# Shaping a minibinder against a putative DNA-binding transcriptional regulator

The target is a putative DNA-binding transcriptional regulator, or one domain of it: MVSKKLIANAEAAASFLTLMGNEKRLLIMIYLADGEMSVGAIAEKVLLSQSALSQHLAKLRALDLVETRRDRQMIYYSCKSDAVRELLSTLDGILGEGELSQMAYRPRRSGT

The 91-residue minibinder starts as: MIEELISIFKEFKEEIGDRDEEIKNISASYVRALNGEDEGVFVLGDDDDGMTLEGMILAVYMFIPLVEDEEELAIIQKYENKLRAVKERNQ

Computed backbone of the complex, before any changes:
Amino acid sequence: MVSKKLIANAEAAASFLTLMGNEKRLLIMIYLADGEMSVGAIAEKVLLSQSALSQHLAKLRALDLVETRRDRQMIYYSCKSDAVRELLSTLDGILGEGELSQMAYRPRRSGT
Amino acid sequence: MIEELISIFKEFKEEIGDRDEEIKNISASYVRALNGEDEGVFVLGDDDDGMTLEGMILAVYMFIPLVEDEEELAIIQKYENKLRAVKERNQ
Repeated sequence: MVSKKLIANAEAAASFLTLMGNEKRLLIMIYLADGEMSVGAIAEKVLLSQSALSQHLAKLRALDLVETRRDRQMIYYSCKSDAVRELLSTLDGILGEGELSQMAYRPRRSGT
Repeated sequence: MIEELISIFKEFKEEIGDRDEEIKNISASYVRALNGEDEGVFVLGDDDDGMTLEGMILAVYMFIPLVEDEEELAIIQKYENKLRAVKERNQ
């Protein structure tokens, strides 16, 4: 049963899901959940220019989902948010082995 | 407007110099994107994956709390203000 707290927080929940509902931002958070990375390293992993990536990172920072550590001339990003980690774990479960697994692979499922 | 944005990021890159490697690299990346040199980037588009002027302003703005050096901070604020001025003129 959905709690009354979630009903009261529906707008905040929608904002969080809207932010996370971008493939590039989701990939960024997946990589940052495993450890801190520089902008250049993230850009390579998610196949974005550093300028395009900087706009995604700014959106994530604005909602306090990443933290930064400055080391001289370099800035390193990491996942700060336990909420994001829980979301990623949930998505991994429901898309991999759970209820939504067939939705992701229905037309072209490869054997496993 | 694109030519003005290119000039802004070229100047930002030059003025920031070796003070901040990340800002230098990102500014150079903006110059390349604005010149149409980045495949698949929609400069000044409105979609969530595009590069927008508001996104540029936000990206520059978000460096401010990371900077302790007063000279570097002044440079960042100068170029944030230049970007905001472009936005005001094109409303």

The site centres on a target helix running from Q50 to A62. On one side lie the strand residues T68, R70, M74, I75 and Y77, with Q73 in the connecting loop and V39 nearby. On the other, N22 and R25 form a polar, positively charged patch with K59.

All structures and outcomes here are computed predictions, and none comes from a laboratory measurement. Each mutant is made from and compared with the working design, the best version up to that point.

## The strands and the polar patch

Binder E22, in helix 2, lies against target V39 and I75 and forms a backbone hydrogen bond with Q73. What does E22G do?

The substitution is predicted to be tolerated, but offers no gain and is not kept. Glycine makes no lasting contact with the target. New hydrogen bonds elsewhere, including one from binder D38 to target S49, may offset the loss.

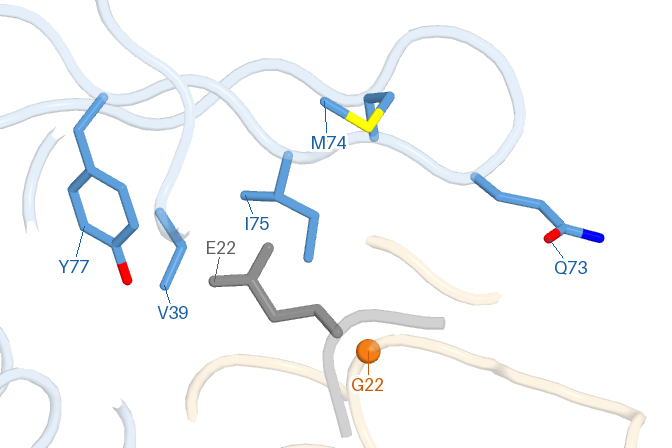
E22G is shown with target V39, Q73, M74, I75 and Y77, with the old side chain in gray, the new residue in orange and the target's residues in blue. In every panel, a dashed line is a polar contact in that particular model; the text counts only contacts that most of the models share.

Binder D49, in a loop, hydrogen-bonds to target N22, while binder E72, in helix 4, forms a salt bridge with target R70. How does a mutant with D49Y and E72D fare?

Predicted affinity decreases sharply, and both substitutions are dropped. The mutant cannot be placed reliably on the target. A bulky ring may fit poorly beside N22, or the shorter aspartate may fall short of R70, but the effects cannot be separated.

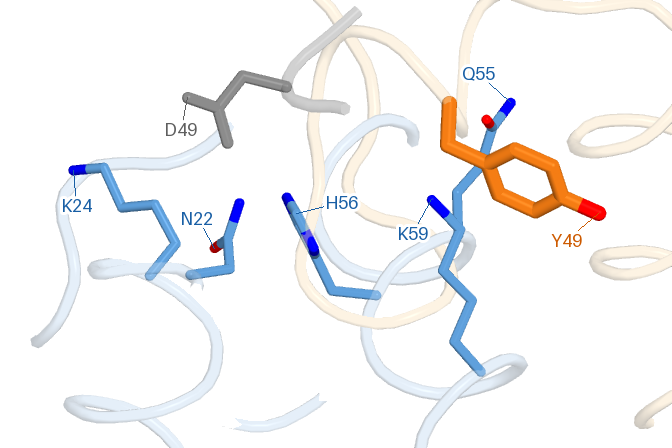
D49Y is overlaid on the working design's pose, with target N22, K24, Q55, H56 and K59.

Binder D20, in a loop, pairs with the charge of target R70, and binder G55, in helix 3, just grazes target Q55. What follows from combining D20K and G55Q?

The pair is predicted to be severely damaging and is discarded. No dependable bound arrangement emerges. Lysine could repel R70, and glutamine could crowd a spot where glycine needs little room, so either or both may be responsible.

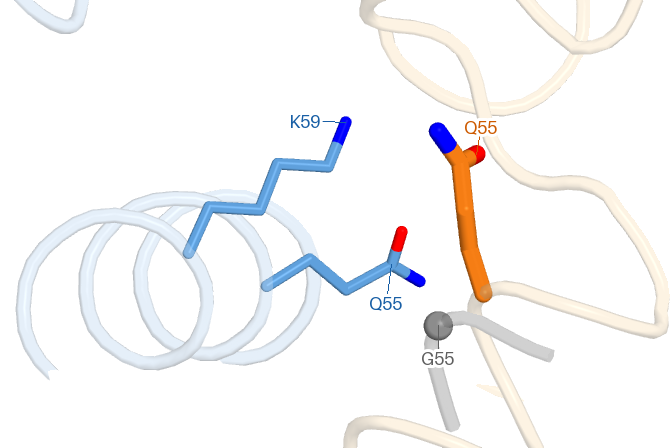
G55Q is shown with target Q55 and K59.

## Along binder helix 2

Binder E21 rests against target Q73 and M74, and its backbone hydrogen-bonds to that of Q73. What is the effect of E21S?

Predicted affinity stays about level, so E21 remains. Serine hydrogen-bonds to Q73, and binder E22 takes up contact with M74, which may make up for the shorter side chain.

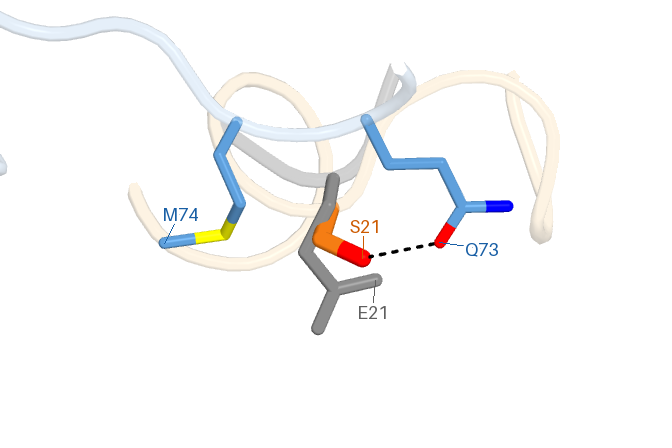
E21S is shown beside target Q73 and M74.

Binder I26 sits against target S54. Does I26V change anything?

Valine is predicted to be tolerated, with no advantage, and the working design keeps isoleucine. V26 still meets S54, suggesting that a slightly smaller branched, nonpolar side chain can do the same job.

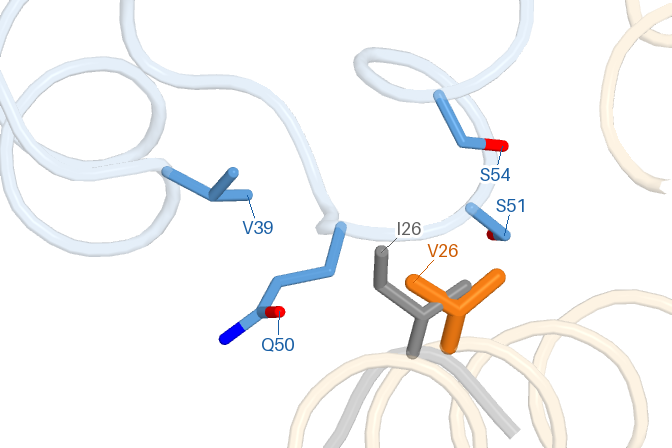
I26V is shown among target V39, Q50, S51 and S54.

Binder Y30 leans on target S51 and hydrogen-bonds to its backbone, as well as to S54 and Q55. What happens with Y30F?

Predicted affinity decreases, and tyrosine stays. The phenylalanine ring touches S51 and Q55, but the hydrogen bonds are gone, and binder M51 loses contact with target S51 and A52. The tyrosine hydroxyl probably anchors this region to a polar stretch of the target helix.

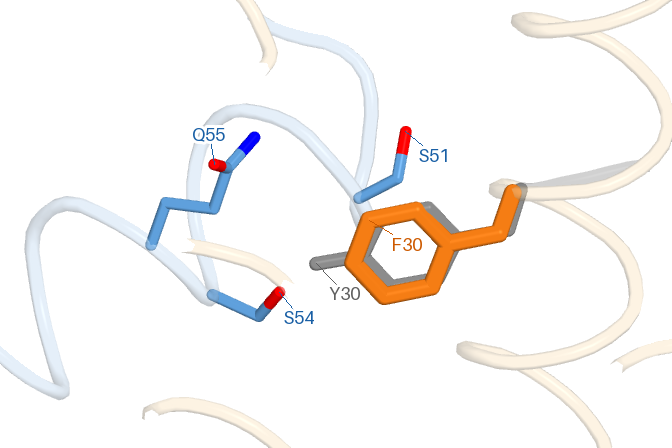
Y30F is shown with target S51, S54 and Q55.

## Binder helix 3 and the loop before it

Binder F63, in helix 3, contacts target I75. How does the design respond to F63E?

Despite the new charge, the substitution is predicted to be tolerated, though it is not adopted. Glutamate only brushes I75, while binder M62 gains contact with target A62. The aromatic ring appears dispensable, perhaps because its neighbours adjust.

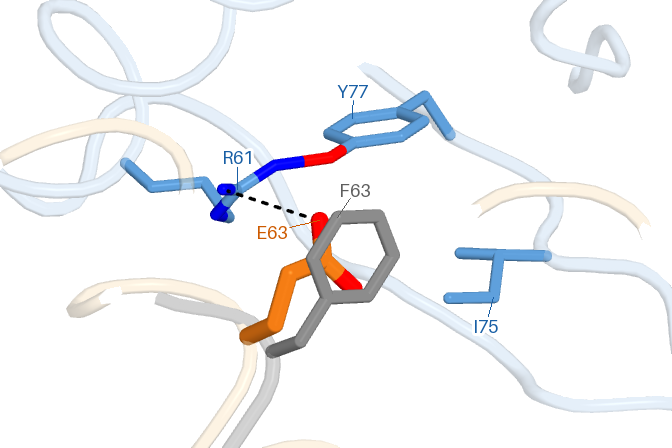
F63E is shown near target R61, I75 and Y77.

Binder M51, in the loop, covers target S51 and A52. What comes of M51L?

Predicted affinity increases, and L51 enters the working design. Leucine touches the same residues, so the contacts alone do not explain the gain. Being less flexible than methionine, it may give up less freedom when it settles onto these small side chains.

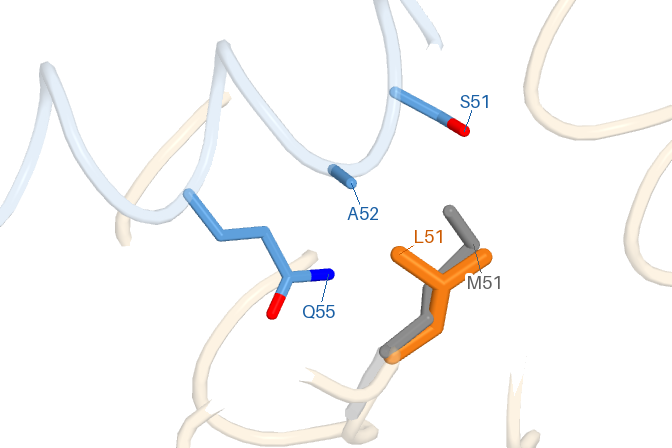
M51L is shown with target S51, A52 and Q55.

Binder L66, in helix 3, nestles among target R61, T68 and I75. What does L66I, a swap between isomers, do?

It is predicted to be advantageous and is carried forward with L51. Isoleucine keeps those partners and also reaches R70, while binder E22 gains a hydrogen bond to target Y77. Branching closer to the backbone may better match the surface formed by the strands and the nonpolar stems of the arginines.

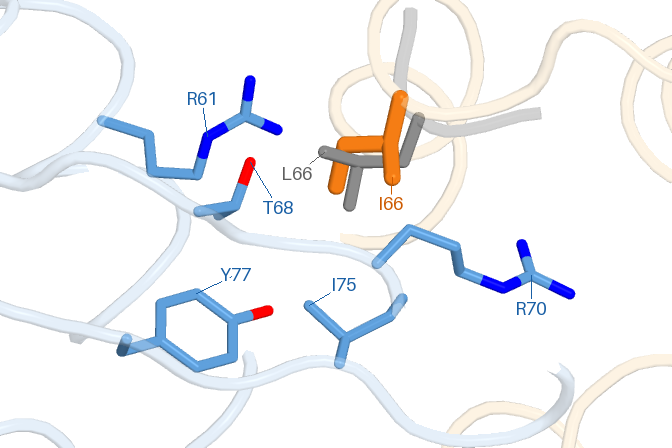
L66I is shown among target R61, T68, R70, I75 and Y77.

## Beside target R70

Binder D20 still forms its salt bridge with target R70. What is the result of D20A?

Predicted affinity is essentially unchanged, and D20 stays. Alanine makes only glancing contact with target R70 and Q73. Binder E68 now forms a salt bridge with R70, possibly standing in for the lost one.

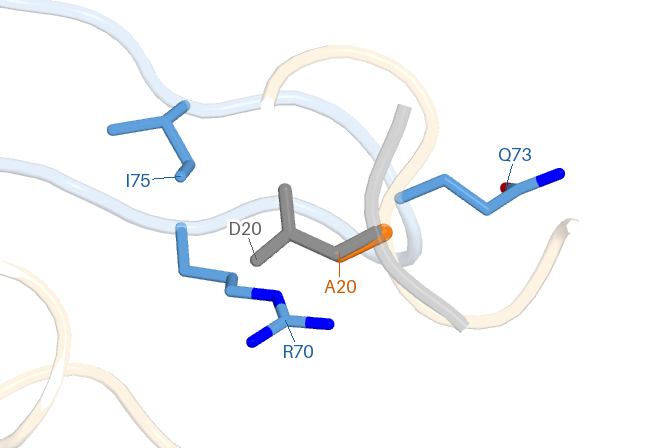
D20A is shown with target R70, Q73 and I75.

## Facing the target helix

In the working design, binder I26 touches target Q50 and S54. How does I26Y compare?

Tyrosine is predicted to be strongly damaging and is rejected. It contacts target V39 and S54, but backbone hydrogen bonds from binder R19 to target R70 and from binder E21 to target Q73 disappear. The large ring may push the start of helix 2 away from the strands.

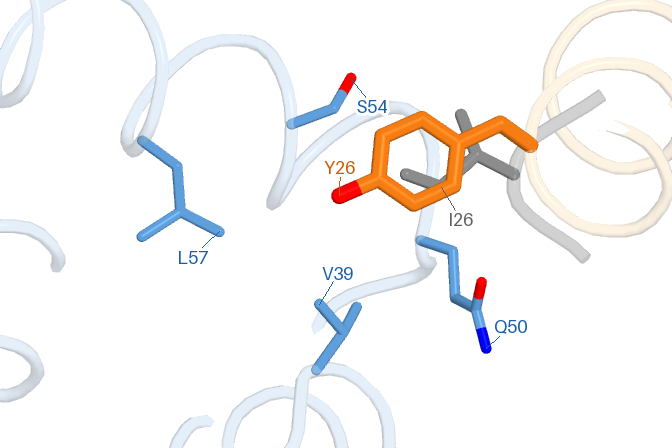
I26Y is shown with target V39, Q50, S54 and L57.

Binder L51 lies across target S51, A52 and Q55. What does L51A bring?

Predicted affinity decreases steeply, so leucine is retained. Alanine scarcely reaches Q55, and new hydrogen bonds to that residue from the backbone of binder G50 and M56 do not compensate. The position seems to need enough nonpolar bulk to cover S51 and A52.

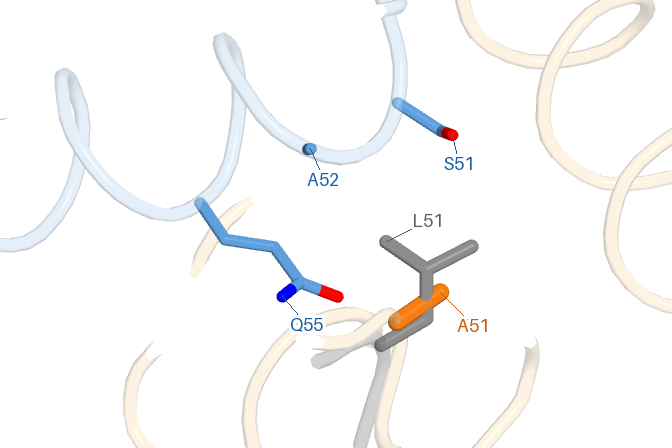
L51A is shown beside target S51, A52 and Q55.

Binder M56, in helix 3, has only marginal contact with target Q55. What happens with M56H?

This mutant is predicted to be highly damaging and is set aside. Histidine has similarly little contact with Q55, so the local contacts offer no explanation. Binder S29 loses a hydrogen bond to target Q50 and binder I66 parts from target R70, hinting that methionine supports the binder's own shape.

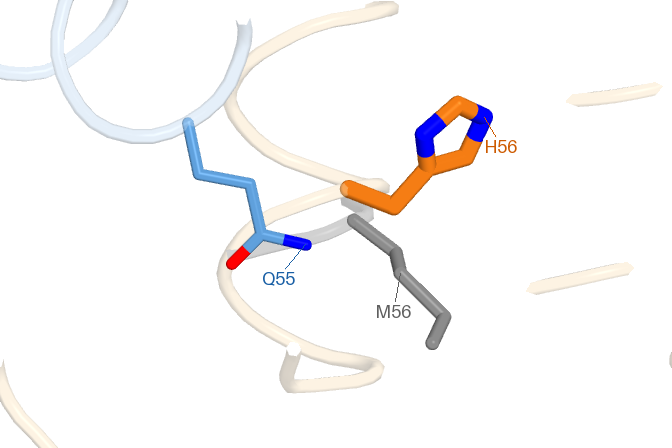
M56H is shown with target Q55.

## Binder helix 2 and the loop before it

Binder D20 is paired with target R70, and binder E21 lies along target Q73 and M74. How do D20I and E21L fare together?

Predicted affinity increases, and both join the working design. I20 trades the salt bridge for close contact with target R70 and I75, while L21 preserves glutamate's contacts, including the backbone hydrogen bond to Q73. Burying more nonpolar surface is a plausible reason, though this mutant alone cannot apportion the credit.

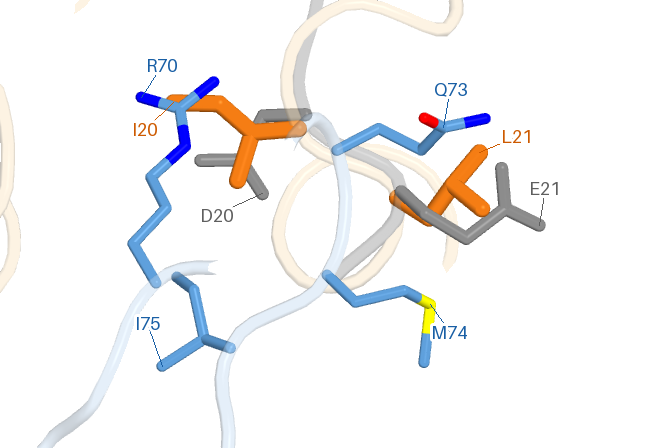
D20I and E21L are shown with target R70, Q73, M74 and I75.

Binder I20 now rests on target R70 and I75. With L21 in place, what does I20A do?

Alanine is predicted to be damaging, and I20 is kept. A20 only skims R70 and Q73, and binder E22 loses its hold on target Y77. Since alanine roughly matches aspartate in the earlier mutant but falls short of isoleucine here, I20 probably supplies at least part of the pair's benefit.

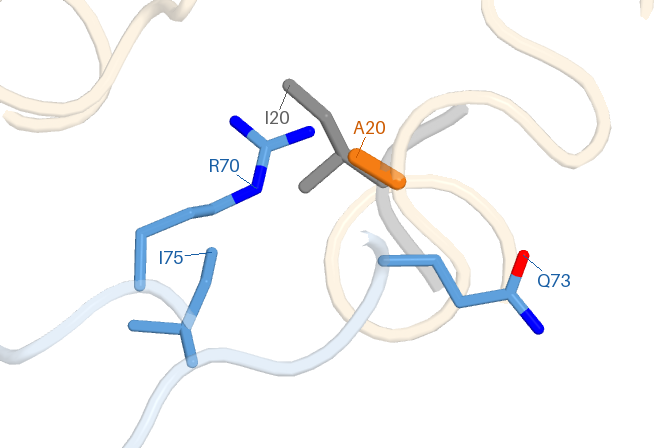
I20A is shown near target R70, Q73 and I75.

Binder I26 remains against Q50 and S54, both polar target residues. What is the effect of I26Q?

Predicted affinity decreases greatly, and isoleucine stays. The modelled complex is too uncertain for contacts to be read. With valine tolerated and both tyrosine and glutamine disfavored, the position appears to need a compact nonpolar side chain despite its polar neighbours.

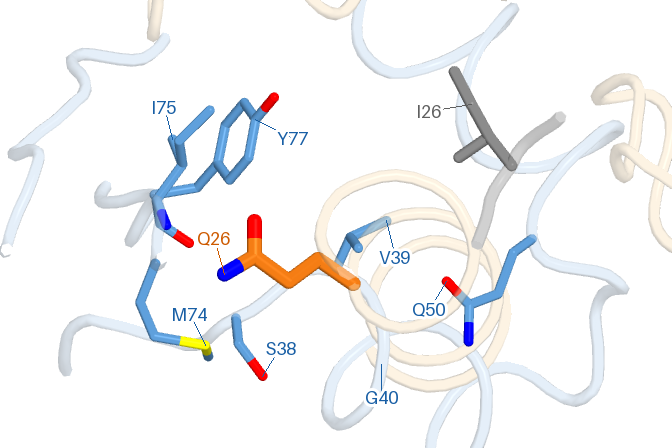
I26Q is overlaid on the working design's pose, with target residues including V39, Q50, M74, I75 and Y77.

## The whole interface

The best design overall carries D20I, E21L, M51L and L66I: MIEELISIFKEFKEEIGDRILEIKNISASYVRALNGEDEGVFVLGDDDDGLTLEGMILAVYMFIPIVEDEEELAIIQKYENKLRAVKERNQ

Its predicted affinity is far above that of the start, and its interface is modelled with confidence.

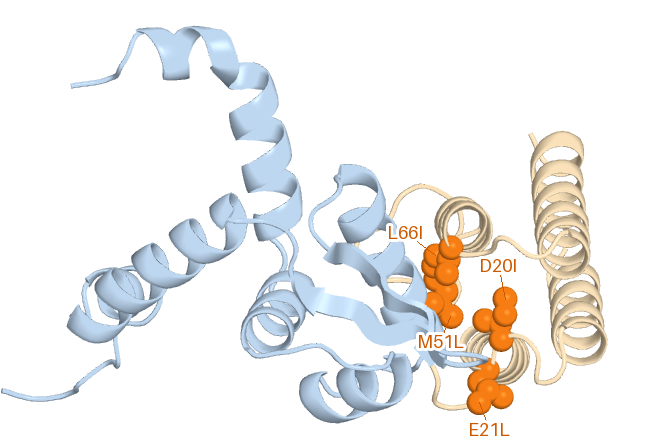
The final complex is shown with the target in pale blue, the binder in pale orange and the side chains that differ from the start as orange spheres.

Against the target's strands, the predictions favor branched nonpolar side chains, with isoleucine at binder positions 20 and 66 meeting target R70 and I75. Leucine fits at binder position 21, although its own contribution is not isolated. The side chains of binder E22 and F63 seem less critical.

Along the target helix, they favor isoleucine or valine at binder position 26, leucine at 51 over target S51 and A52, and tyrosine at 30 for its hydrogen bonds. The best design also retains acidic binder residues, D48 and D49 at the polar patch and E72 beside target R70, though none is varied alone.

The predictions argue against a bulky or polar residue at binder position 26, a very small one at 51, loss of the hydroxyl at 30, and histidine in place of M56. They also disfavor D49Y with E72D and D20K with G55Q, a warning that applies to each pair as a whole.